Researcher: The target is uroporphyrinogen-III synthase from Campylobacterales: MPIYVLSDKPVEGAKNLAIFTIQAMQVQPVLTHYDALIFTSKNGVAVLDAMRLPWKKIPAYAIAPQTAKAIKNRAGNLRYVGKTKHGDSFAHELVPLLAGKRVLYVRGKHVVSSLHTILRTHGIACDEAIVYETVCQTPSKPIVLPKGATIIFSSPSTIHCFLQNVPWDESYHAIAIGRTTAGHFPPHIHPTVADTTSIESCVSKAIAHYVVTK

The starting minibinder is: AYILRLRSRDGNRFTARISGDLSEDELERKIARAVFEYLRTFGLTLDDIEVEDFSDDEDDDGSSSRIEFVQ

Structure prediction before any mutation:
């Protein structure tokens, strides 16, 4: 089955296209005096933890189950998991929960969400910490995909990195991990959205699609 | 019931019976589970296998799902 995933780590059931890296920014976020941390990516959790900063006792708010799992696996203080899993909708979920609090939005460099602006417009003291960047790699060998390949995209940055390295073929099928990622495709690519926001859900949907279509 | 038949490059065959009385989401999950069980049983990857057949067998009223391995 010609199923590919853009991931920085091995994924069971798919071939990995390692065409990006997550690079920590050269920053030292100050965590004192924050009542809450907001995470919109597992990568923000991993990078902040690798900085050995005292983040684990601060109440953490996760956009989606994958981000929540990253917090729990590192013994973080998980308080909330987003229901909508979309940045702007997640911000609106947080407004009543974070009223009167000082919060730190832990984010990547290339985020397109209005989360920070929405929170501040609703009177929530929200600062941003840009802690990582997704950096596209040029692979040492040309990437050649078979006709009818299914490609799984786990973030908006993975779309950008793929299209820099691989011309889009009309026979390809795109699967987006969630609606935020799905919204970042160029107009000529119409992705299928996974049932849940996990790589496992994406792989399951890809396999079922291949089996049903033969 | 749906009958899923898979074959490896090594000639190993796998047949799964999947209930036809499932939602689309449940059917997709059961298909993927069956494929993963085949891969794990034989130490294979998705590149090592192909779909021989996926068909609705209405003579087999799929009140239960079973996975069986056929050499």

Modeller: Every structure and binding outcome here is a computed prediction, not a measurement.

Researcher: Binder F36, on the first helix, touches target E12, G13, V203 and I207. How does F36L affect affinity?

Modeller: Predicted affinity increases, and this design becomes the reference. L36 keeps only target I207, but binder A32 gains I207, and binder L46 gains target I3 and a backbone hydrogen bond to G13. The smaller side chain may let its neighbours settle closer.

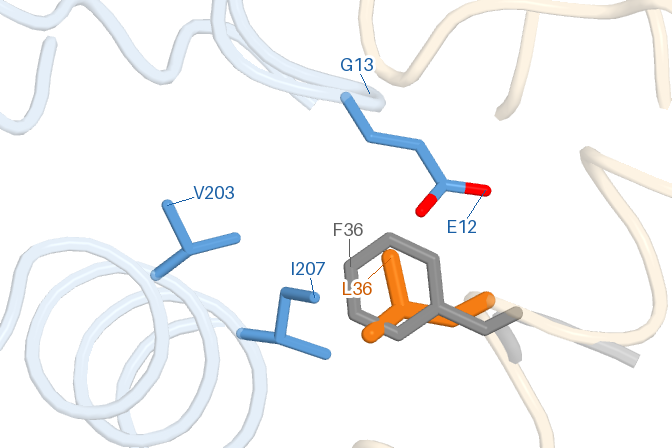
F36L beside target E12, G13, V203 and I207, with the old side chain gray, the new one orange and target residues blue. The close-ups each come from a single predicted structure, whose polar contacts are dashed; some don't hold up in repeat predictions, and the text doesn't count them.

Researcher: Binder loop residue L46 touches target M1, I3, G13, A14 and I207, while binder S63 has no stable contact. Is L46M/S63D one to keep or cut?

Modeller: Keep; predicted binding improves, making this the reference. M46 lies against target I3, I207 and Y210, without leucine's backbone bonds to M1 and G13, and binder L36 gains target E12. D63 stays out of contact. Neither substitution can be credited alone.

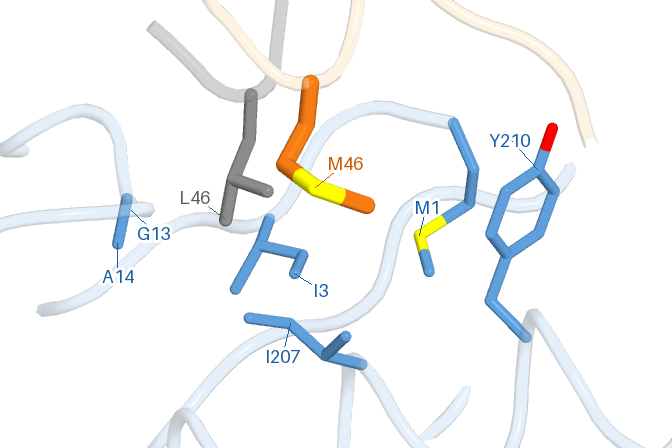
L46M among target M1, I3, G13, I207 and Y210.

Researcher: Binder F54, on the third strand, rests on target V211, and binder loop residue S64 has no regular partner. Does F54R/S64E tighten or loosen binding?

Modeller: It loosens greatly in the prediction, so the reference stays. R54 touches target V212 and hydrogen-bonds to the backbone of V211, V212 and K214, while E64 finds no partner. Those polar bonds may not repay the lost hydrophobic packing.

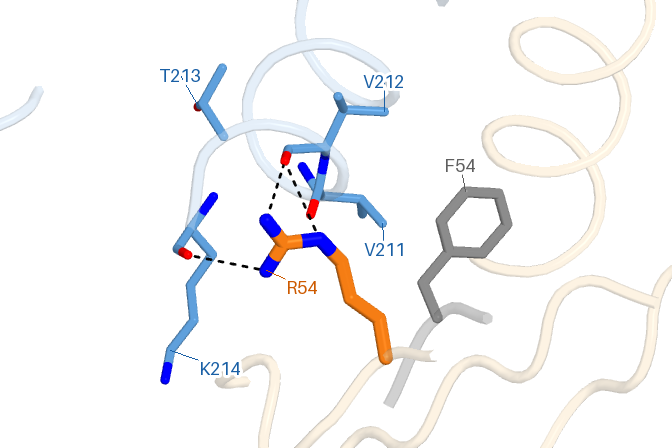
F54R beside target V211 through K214.

Researcher: Binder A1 has no lasting contact, and D53, on the third strand, grazes target K214. Would A1M/D53V be a stronger or weaker candidate?

Modeller: Much weaker by prediction, so it is dropped. The binder cannot be placed reliably, leaving no new contacts to explain why.

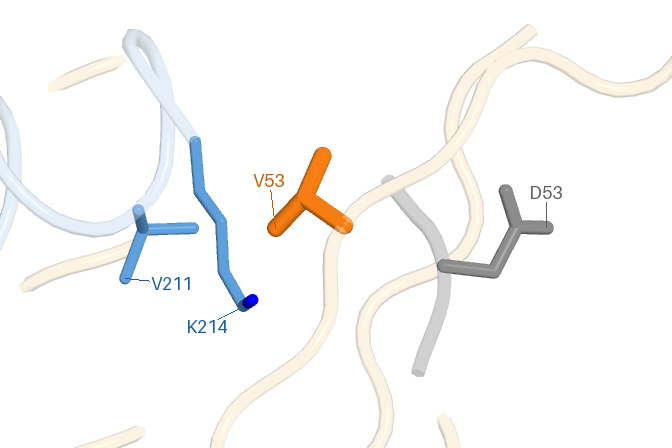
D53V near target V211 and K214.

Researcher: Binder M46 touches target I3, I207 and Y210, and binder F54 touches V211. Which way, if any, would M46L/F54R move binding?

Modeller: Sharply downward, as modelled, and the reference holds. No dependable binding arrangement emerges. Both designs containing F54R fare badly, which casts suspicion on the arginine without isolating it.

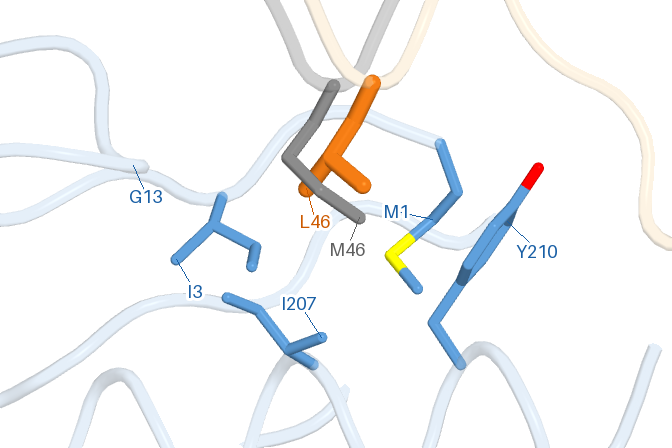
M46L with target M1, I3, G13, I207 and Y210.

Researcher: Binder L4, on the first strand, lies against target V211. What does L4Q do to affinity?

Modeller: Predicted affinity decreases greatly, so leucine stays. The binder's placement becomes uncertain. A polar amide probably suits the target valine poorly, though it could also disturb the binder's own fold.

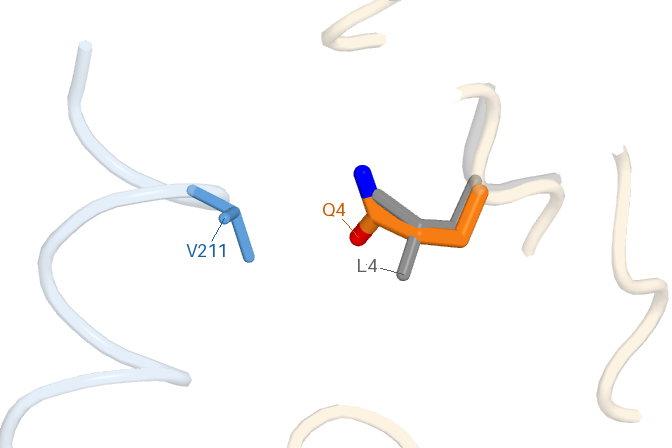
L4Q next to target V211.

Researcher: Binder loop residue D47 touches target P2 and forms a salt bridge with K15. Binder E50, on the third strand, brushes target Y210. What is your call on D47N/E50L?

Modeller: Cut; predicted binding worsens. N47 still touches target P2 but loses the salt bridge, and L50 only skims Y210. Losing the charge opposite the lysine is the likely cost, although E50L may contribute.

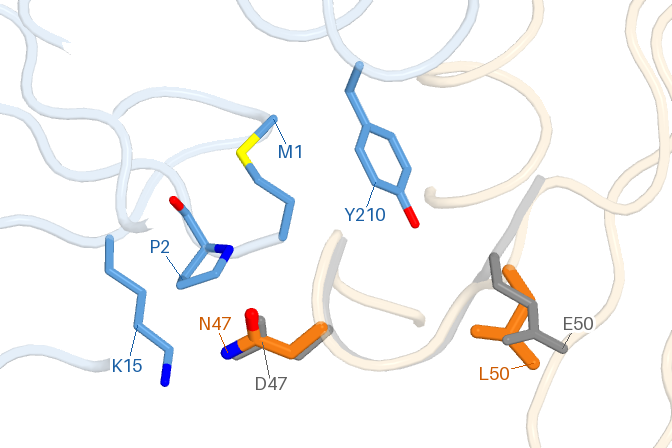
D47N/E50L near target P2, K15 and Y210.

Researcher: Binder D25, on the first helix, sits near the similarly charged target D195. Binder I3, in a strand, and S19, in a loop, lack stable contacts. Is binding tighter or looser with I3V/S19P/D25S?

Modeller: Tighter, by the look of the prediction, and all three enter the reference. S25 hydrogen-bonds to target D195, while V3 and P19 remain out of contact. Trading repulsion for a hydrogen bond is a plausible explanation, but D25S is not tested alone.

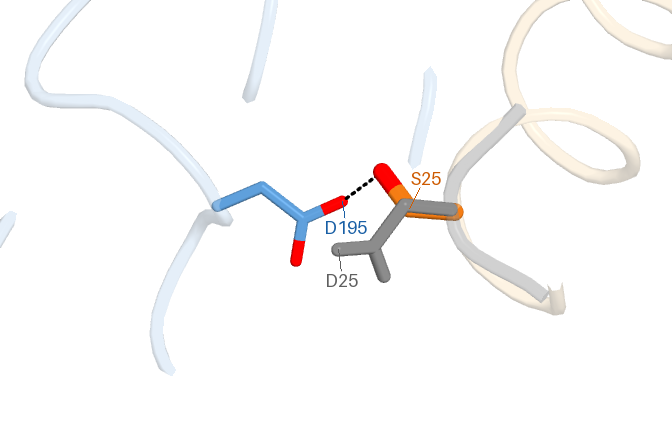
D25S opposite target D195.

Researcher: Binder D47 pairs with target K15 in this reference. Does D47Y make a stronger or weaker candidate?

Modeller: Weaker, the prediction suggests, so aspartate stays. Y47 touches target P2 and K15 and hydrogen-bonds to Y4, and binder M46 gains target G13. These additions apparently cannot replace the salt bridge, which asparagine also loses.

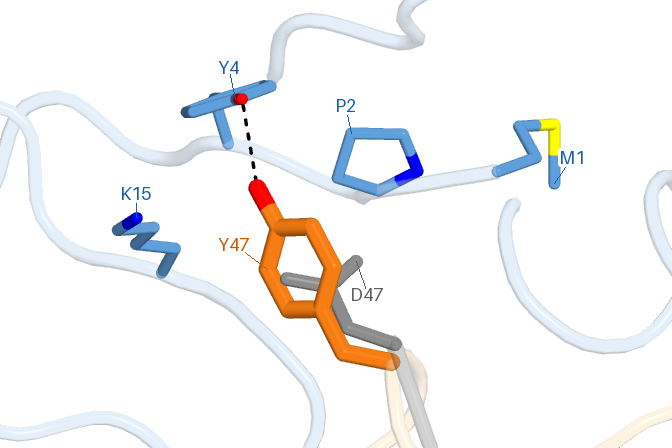
D47Y beside target P2, Y4 and K15.

Researcher: Binder M46 touches target M1, I3, I207 and Y210, with a backbone bond to M1. Binder strand residues L6 and D53 have no persistent contacts. Where would L6R/M46L/D53V move binding?

Modeller: Far downward in the prediction, leaving the reference unchanged. With no trustworthy model of the complex, contacts cannot show which substitution is responsible.

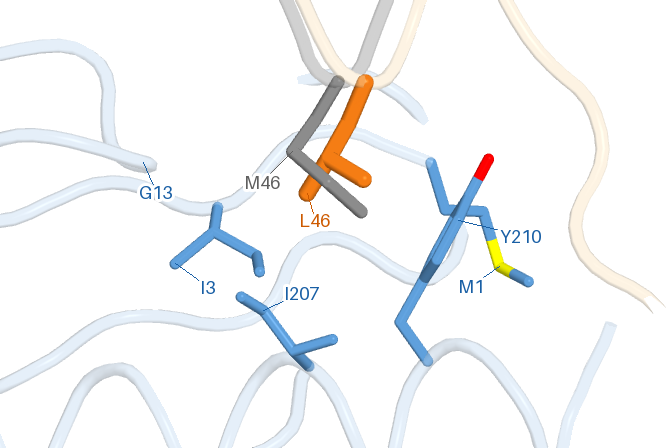
M46L amid target M1, I3, G13, I207 and Y210.

Researcher: Starting from those same contacts at binder M46, how does M46L alone affect affinity?

Modeller: It has no discernible effect on predicted affinity, and the reference keeps methionine. L46 retains the backbone bond to target M1 and touches M1, I3 and G13, while binder I31 gains target A208. Either hydrophobic side chain seems to serve here, suggesting that the earlier losses with M46L involve its companion substitutions.

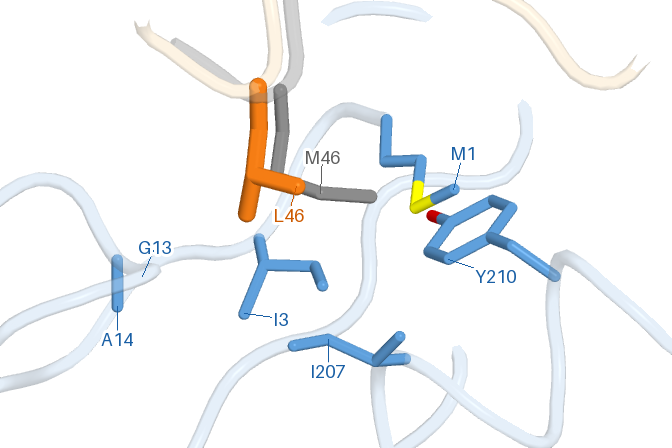
M46L with target M1, I3, G13, A14, I207 and Y210.

Researcher: Neither binder D53 nor D56, in the following loop, holds a target contact. Keep or cut D53V/D56Y?

Modeller: Cut; predicted binding worsens greatly. The model gives no secure placement, and the old contacts offer no explanation.

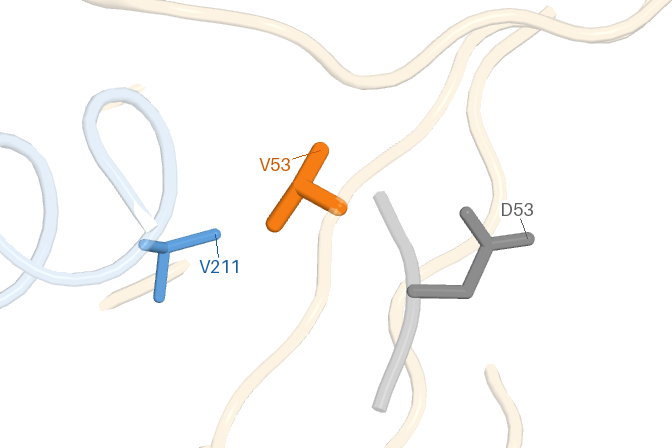
D53V near target V211, with the variant laid onto the earlier design's pose.

Researcher: Binder M46 still touches target M1, I3, I207 and Y210, and binder F54 now meets V211 and V212. On this reference, does M46L/F54R tighten or loosen binding?

Modeller: Predicted binding loosens greatly again, so the design is discarded. Its position on the target is unresolved. Since M46L alone changes little, F54R is the likely cause, perhaps because it puts a charge against hydrophobic valines.

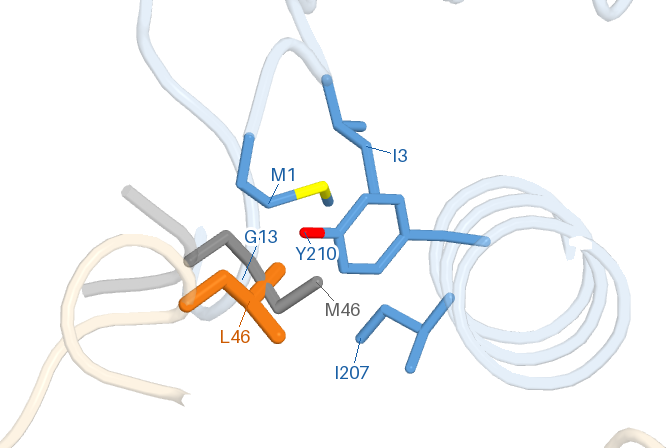
M46L alongside target M1, I3, G13, I207 and Y210.

Researcher: Binder L39, on the first helix, and D53 both lack stable target contacts. Would L39A/D53V be stronger or weaker?

Modeller: Stronger, as computed, and it becomes the reference. A39 has no target partner, but V53 rests on target V211 and forms backbone hydrogen bonds with V212 and K214. Binder I49 and V51 gain target M1, and binder M46 gains G13. Binder L4 and I31 lose target V211, and binder A32 loses I207.

Valine favors strands and may help the binder pair with the target's tail. However, the other designs containing D53V fare far worse, so any benefit seems to depend on context, possibly repacking around A39.

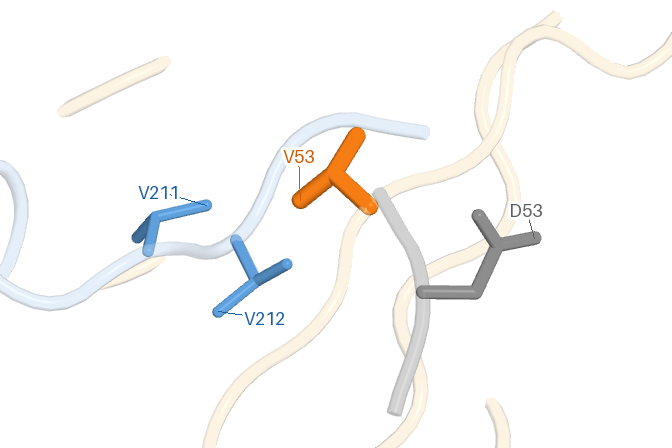
D53V beside target V211 and V212, with the old binder laid onto the new pose.

Researcher: Binder L36 touches target E12 and I207, binder M46 touches M1, G13 and I207, and binder D47 pairs with K15. In what direction would L36N/M46F/D47L move binding?

Modeller: Steeply downward in the prediction, so the reference stands. No reliable complex is available to inspect. Lost hydrophobic packing at 36, crowding at 46 and the missing charge at 47 could each contribute.

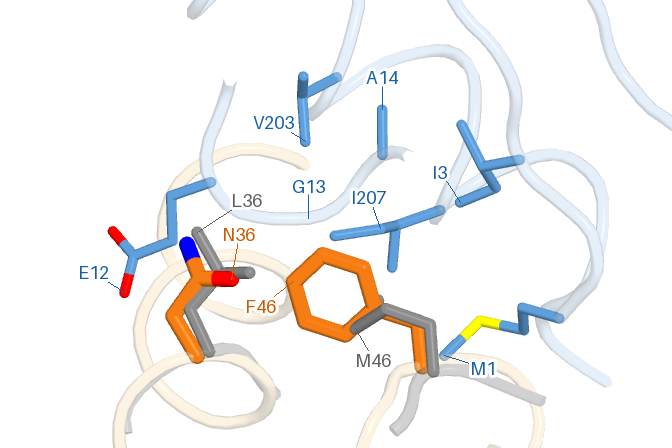
L36N/M46F near target M1, E12, G13 and I207, with the variant laid onto the earlier design's pose.

Researcher: Which design is best overall?

Modeller: The one carrying I3V/S19P/D25S/F36L/L39A/L46M/D53V/S63D. It is predicted to bind far better than the start, with a confidently modelled interface: AYVLRLRSRDGNRFTARIPGDLSESELERKIARAVLEYARTFGLTMDDIEVEVFSDDEDDDGDSSRIEFVQ

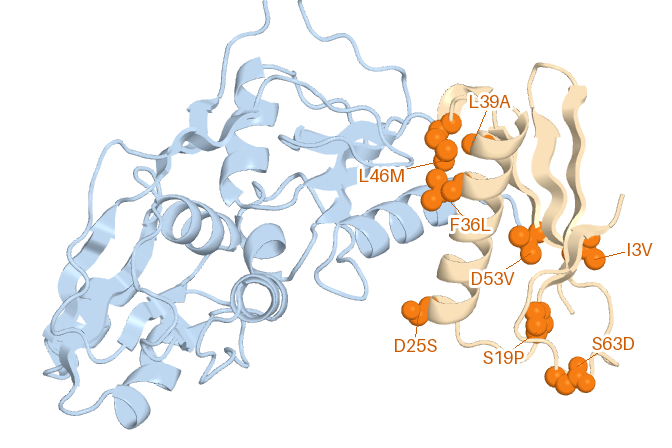
The final complex, with the target pale blue, the binder pale orange and side chains that differ from the start as orange spheres.

Researcher: What does this target want from a binder?

Modeller: The predictions favor hydrophobic side chains around target I207: binder V35, leucine over phenylalanine at 36, and methionine at 46, where leucine does about as well in a direct comparison. Around these, the favored design places binder D47 opposite target K15, R40 opposite E12, E28 opposite K205 and a neutral S25 beside D195.

Along the target's tail, the predictions favor strand-like backbone pairing through binder V51 and V53, the latter in company with A39. Binder E52 and F54 both meet target K214.

They argue against glutamine at binder position 4, arginine at 54 and losing the negative charge at 47, even when the replacement makes more contacts.